Variants of an antibody Fv against a Bacteroidota protein

The target is a response regulatory domain-containing protein from Bacteroidota.

Target sequence: METGTAQQRITLAFINDNSPILDLNCDNLVASGLEVLFRSENIEDGLSQLSALKELPKVCIIDLDFYNKNVLVQLQKLRTQYPTIKLIAHSDIDTEKTVKSLLEIGFAGYLLIGSDADDFRKAIEVATK

Starting Fv, numbered sequentially along each chain: VH: QVQLVQSGAEVKKPGASVKVSCKASGYTFTVYNMHWVRQAPGQGLEWMGYINPNNGDTNYHQNFKDRVTMTRDTSISTAYMELSRLRSDDTAVYYCARDYNPGTEKAIFSPWGQGTTVTVSS VL: DIVMSQSPSSLSASVGDRVTITCKSSQSIYDSLIPLAALAWYQQKPGKSPKLLIYFTSYRASGVPDRFSGSGSGTDFTLTISSLQPEDFATYYCQQGYSGVTFGQGTKLEIK

Every structure and binding effect we discuss is predicted by computation, and none is measured.

1. When VL L33V and VL P35K are introduced into the starting design, the predicted complex is tighter. VL Val33 keeps the leucine's contacts with target Gly109, Ala123 and Val126, and adds a backbone-to-backbone hydrogen bond with Tyr110, on a target strand. VL Pro35 has no lasting contact, whereas the lysine lies against target Tyr110 and hydrogen-bonds to its backbone. Fastening CDR-L1 to this strand plausibly helps, though we cannot credit either mutation alone. This variant becomes the current lead.

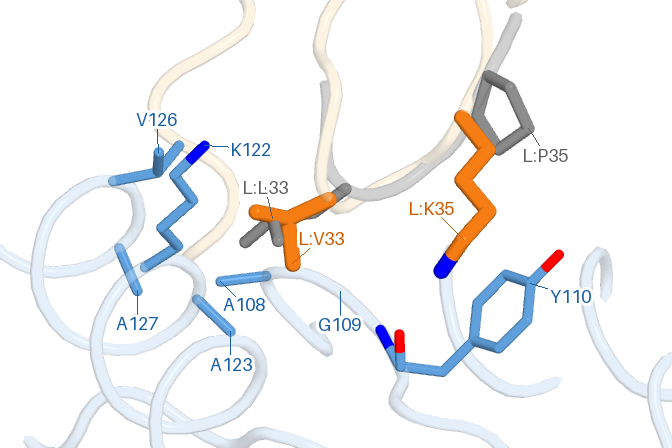
VL L33V and P35K, with old side chains in gray, new ones in orange, and target residues including Gly109, Tyr110, Ala123 and Val126 in blue. Each close-up shows one of several predicted models, with close polar atoms joined by dashes; some don't hold up in repeat predictions, and the text doesn't count them.

2. The CDR-H1 mutation VH N33Y strengthens predicted binding. The asparagine has no steady partner, but the longer tyrosine reaches target Lys86 with a hydrogen bond. Other contacts shift too: VH Asn54 meets target Thr84 and VH Pro102 meets target Glu104, while VH Thr28 leaves target Thr80 and VL Tyr55 loses its hydrogen bond to that glutamate. The gain may reflect the new bond or this wider resettling. We carry the mutation forward.

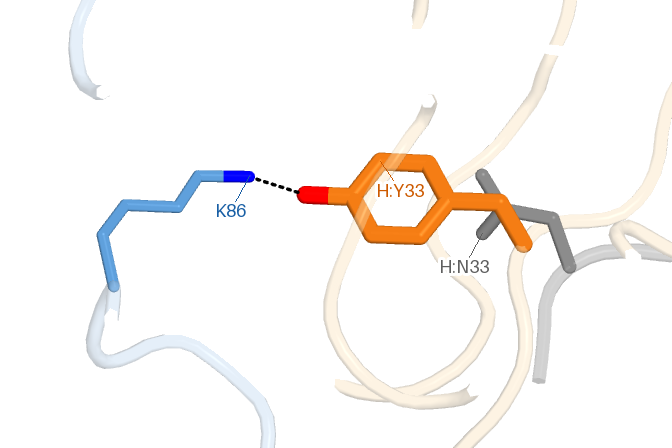
VH N33Y beside target Lys86.

3. The VL V33I variant's predicted affinity seems about the same as the current lead's. Isoleucine keeps the valine's contacts and extends to target Ala108 and Ala127, while neighboring VL Ile34 trades target Val99 for Ala108. This nonpolar patch apparently accepts either branched side chain, with no clear reward for the extra carbon. Valine stays.

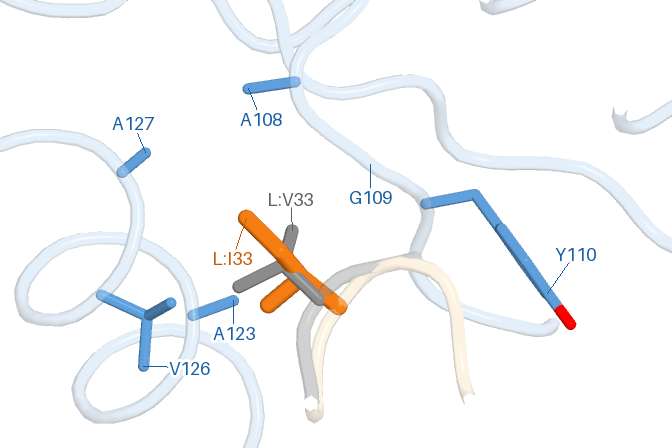
VL V33I among target Ala108, Tyr110, Ala123, Val126 and Ala127.

4. When VH N101K and VH E105Y enter CDR-H3, the modelled complex is far weaker. In the current lead, VH Asn101 rests on target Leu103 and hydrogen-bonds to its backbone, and VH Glu105 forms a salt bridge with target Lys86. The variant cannot be placed reliably, so its contacts are unknown. Tyrosine lacks the charge for that bridge, and lysine may fit poorly in the asparagine's place. We keep neither.

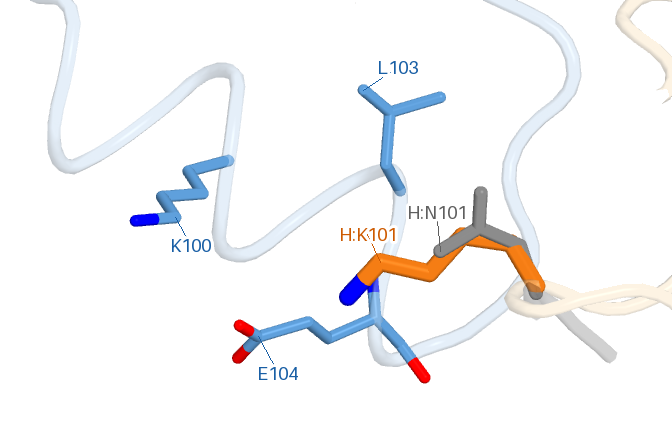
VH N101K, laid onto the earlier design's pose, with target Lys100, Leu103 and Glu104.

5. The framework mutation VL Y55S greatly weakens predicted binding. The tyrosine only grazes target Lys100, Leu103 and Glu104, and serine makes no lasting contact. Nearby, VL Tyr59 loses target Val99, and VL Arg60 loses its backbone hydrogen bond to target Lys100. The ring may therefore brace CDR-L2 against this helix, mattering more than its light contacts suggest. Tyrosine stays.

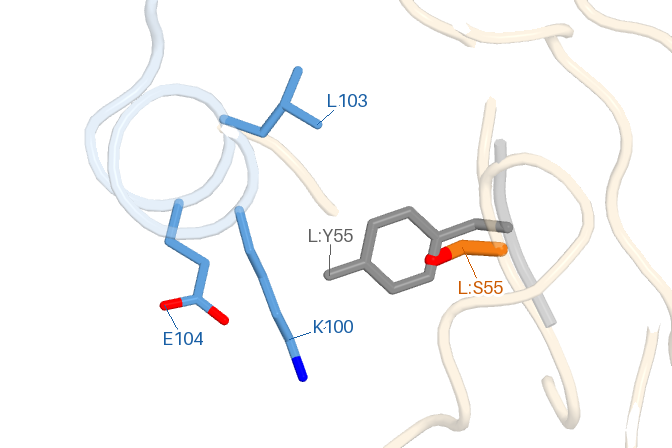
VL Y55S facing target Lys100, Leu103 and Glu104.

6. The VL V33Y variant's computed affinity is far lower than the current lead's. The backbone bond to target Tyr110 survives, as do contacts with target Ala123 and Val126, but the ring gives up Gly109 and reaches Lys122. VL Ile34 also loses target Val99. Since that loss is harmless with V33I, the likelier problem is a bulky, polar-tipped ring on a patch suited to smaller aliphatic groups. We keep valine.

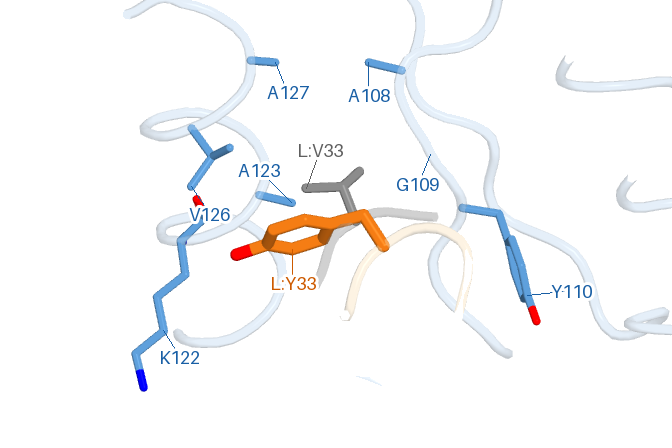
VL V33Y with target Gly109, Tyr110, Lys122, Ala123 and Val126.

7. When VL I34W is introduced in CDR-L1, the predicted complex is much weaker. Isoleucine touches target Val99, Leu103, Gly109 and Tyr110. Tryptophan keeps these, adds target Leu102, Phe107 and Ala108, and hydrogen-bonds to that alanine's backbone. However, VH Tyr33 and VH Glu105 both let go of target Lys86, and VH Asn54 leaves target Thr84. The large ring seems to gain its local contacts by displacing VH, and we set it aside.

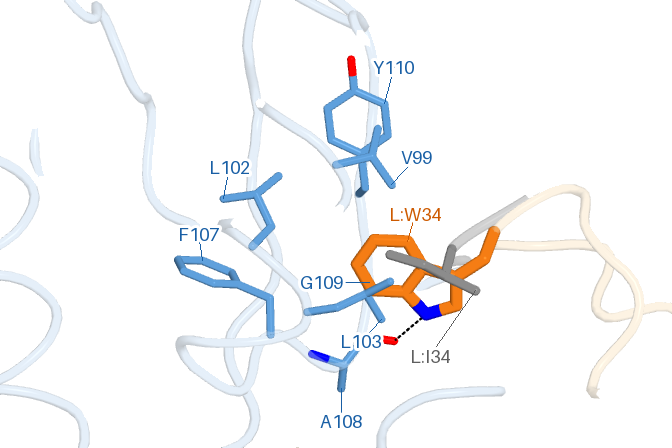
VL I34W with target Val99, Leu102, Leu103 and Phe107 through Tyr110.

8. A pair of loop mutations, VH T104A and VL D31N, weakens predicted binding. In CDR-H3, alanine loses the threonine's contact with target Ala108. In CDR-L1, asparagine just brushes target Val126, where aspartate has no steady contact. Lost packing is a reasonable explanation, but the removed charge could also matter. The current lead stands.

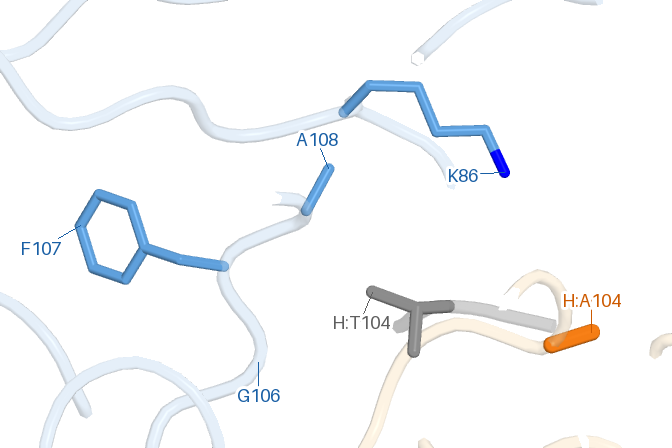
VH T104A near target Lys86, Gly106, Phe107 and Ala108.

9. With VH T30R and VH N55L, predicted affinity appears about level with the current lead's. The CDR-H1 threonine skims target Pro83, whereas arginine hydrogen-bonds to the backbone of target Thr80. In CDR-H2, leucine settles on target Thr84, which the asparagine hardly reaches. Meanwhile, VH Asn54 loses that threonine and VH Tyr33 loses its bond to target Lys86. Gains and losses may cancel, and neither mutation goes forward.

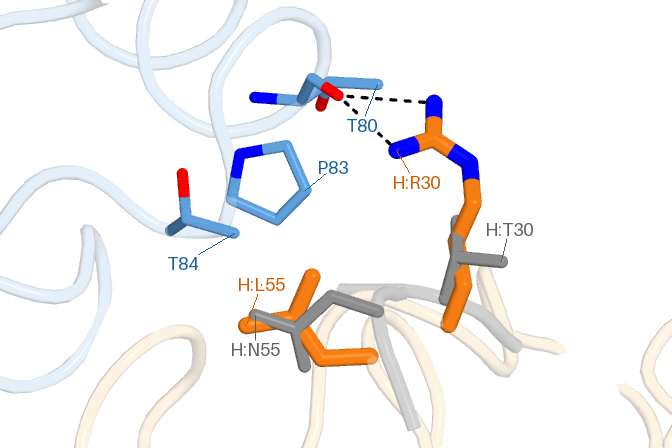
VH T30R and N55L with target Thr80, Pro83 and Thr84.

10. When VH G103L and VL S32T are introduced, the computed complex is far weaker. In the current lead, the CDR-H3 glycine lightly touches target Arg79, Pro83 and Lys86, and the CDR-L1 serine grazes target Val126. No dependable binding arrangement emerges for the variant. Leucine may crowd the site or prevent a backbone shape that glycine allows, but we cannot exclude a role for the threonine. Both are dropped.

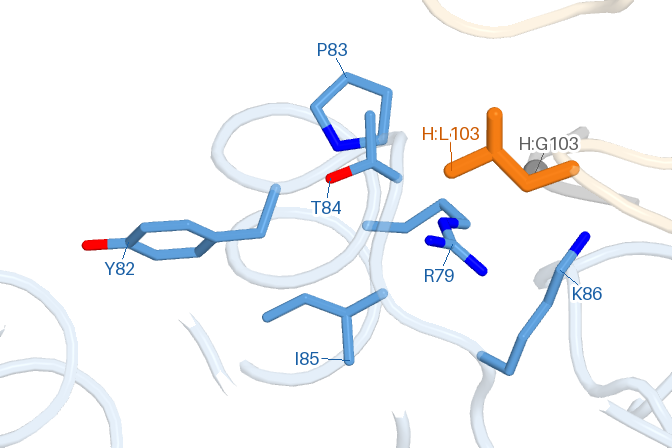
VH G103L, laid onto the earlier design's pose, near target Arg79, Pro83 and Lys86.

11. The combination of VL V33L in CDR-L1 and VL Y98L in CDR-L3 strengthens predicted binding. VL Leu33, the starting residue, keeps the backbone bond to target Tyr110, so that bond does not require valine. It still touches target Ala123 and Val126, and exchanges Gly109 for Ala108 and Ala127. VL Leu98 gives up the tyrosine's faint contact with target Lys129. Leucine may fill the patch better, yet isoleucine reaches the same alanines without benefit, so the contacts do not settle the cause. This variant becomes the current lead.

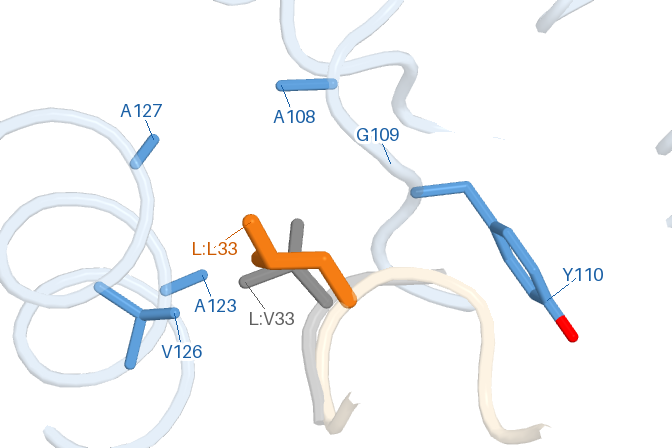
VL V33L among target Ala108, Tyr110, Ala123, Val126 and Ala127.

12. The VH T104E variant's expected affinity is about the same as the current lead's. Glutamate keeps the threonine's contact with target Ala108, adds Phe107 and forms a salt bridge with target Lys86. VH Tyr100 also gains a hydrogen bond to target Glu104. These additions bring no clear benefit, perhaps because stripping water from a charged group offsets them. Threonine stays.

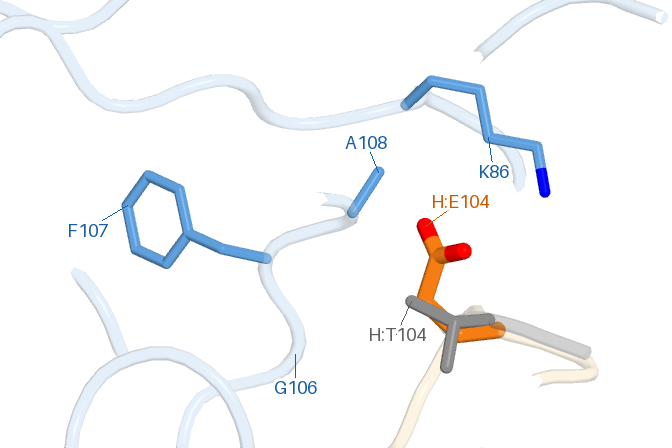
VH T104E near target Lys86, Gly106, Phe107 and Ala108.

13. When VL R60D is introduced in CDR-L2, the predicted complex is about as tight as before. Both residues hydrogen-bond to target Lys100 through their own backbone, which probably explains why reversing the side chain's charge matters so little. We keep arginine.

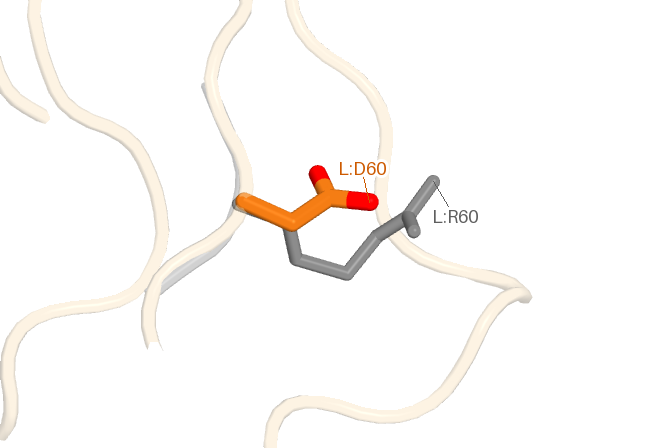
VL R60D, with no target residue close enough to be drawn.

14. Pairing VH T104Y with VL L33I greatly weakens predicted binding. In the current lead, both positions touch target Ala108, and the leucine also covers target Ala123, Val126 and Ala127. The variant's placement is too uncertain to assign contacts. Because isoleucine is tolerated in variant 3, suspicion falls on the bulky tyrosine, although it is not tested alone. Neither is kept.

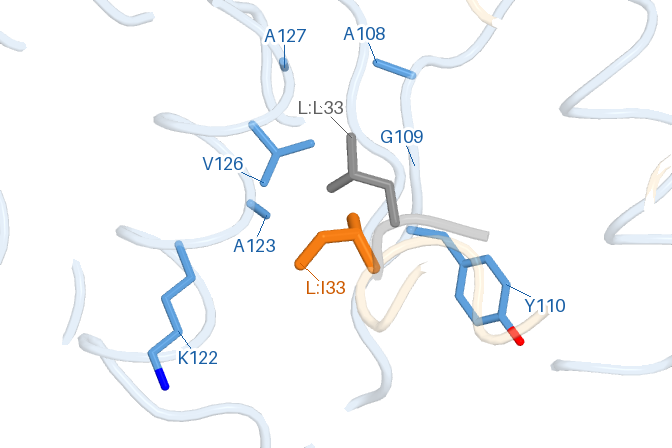
VL L33I with target Ala108, Tyr110, Ala123, Val126 and Ala127.

The best design overall is variant 11, which is predicted to bind far better than the start and differs from it by VH N33Y, VL P35K and VL Y98L.

Its sequence is: VH: QVQLVQSGAEVKKPGASVKVSCKASGYTFTVYYMHWVRQAPGQGLEWMGYINPNNGDTNYHQNFKDRVTMTRDTSISTAYMELSRLRSDDTAVYYCARDYNPGTEKAIFSPWGQGTTVTVSS VL: DIVMSQSPSSLSASVGDRVTITCKSSQSIYDSLIKLAALAWYQQKPGKSPKLLIYFTSYRASGVPDRFSGSGSGTDFTLTISSLQPEDFATYYCQQGLSGVTFGQGTKLEIK

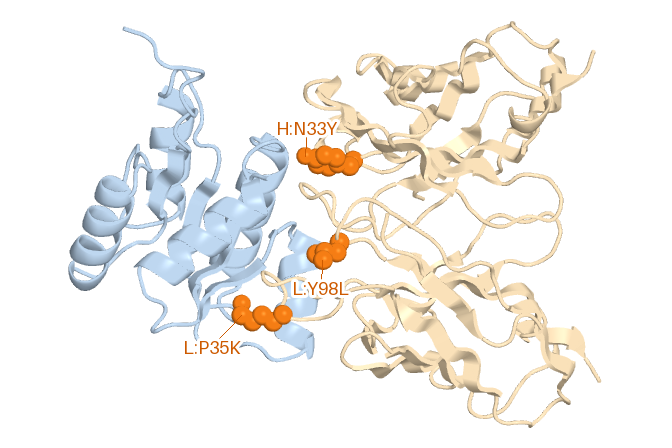
The final complex, with the target in pale blue, the binder in pale orange and side chains that differ from the start as orange spheres.

So what does this target want? Along its Gly109–Tyr110 strand and the nearby helices, the predictions favor backbone hydrogen bonds and medium-sized aliphatic side chains, supplied by VL Leu33 and Ile34, with VL Lys35 lying against target Tyr110. At the target helix bearing Lys100 and Leu103, they favor the aromatic group of VL Tyr55, Phe56 and Tyr59, while VL position 60 tolerates either charge.

In CDR-H3, they favor keeping the small polar VH Asn101 on target Leu103, the compact VH Pro102 and Gly103, threonine or glutamate at VH position 104, acidic VH Glu105 opposite target Lys86, and VH Lys106 against target Ala108. Some of these preferences rest only on paired mutations or modelled contacts. Tyrosine is also favored at VH position 33, although its bond to target Lys86 is not a steady feature of the final model.

The predictions argue against large aromatic rings at VL positions 33 and 34, against shrinking VL Tyr55 to serine and, less certainly, against bulky residues at VH positions 103 and 104. Above all, they favor a fit that keeps both chains seated, since extra contacts at one position can cost others across the interface.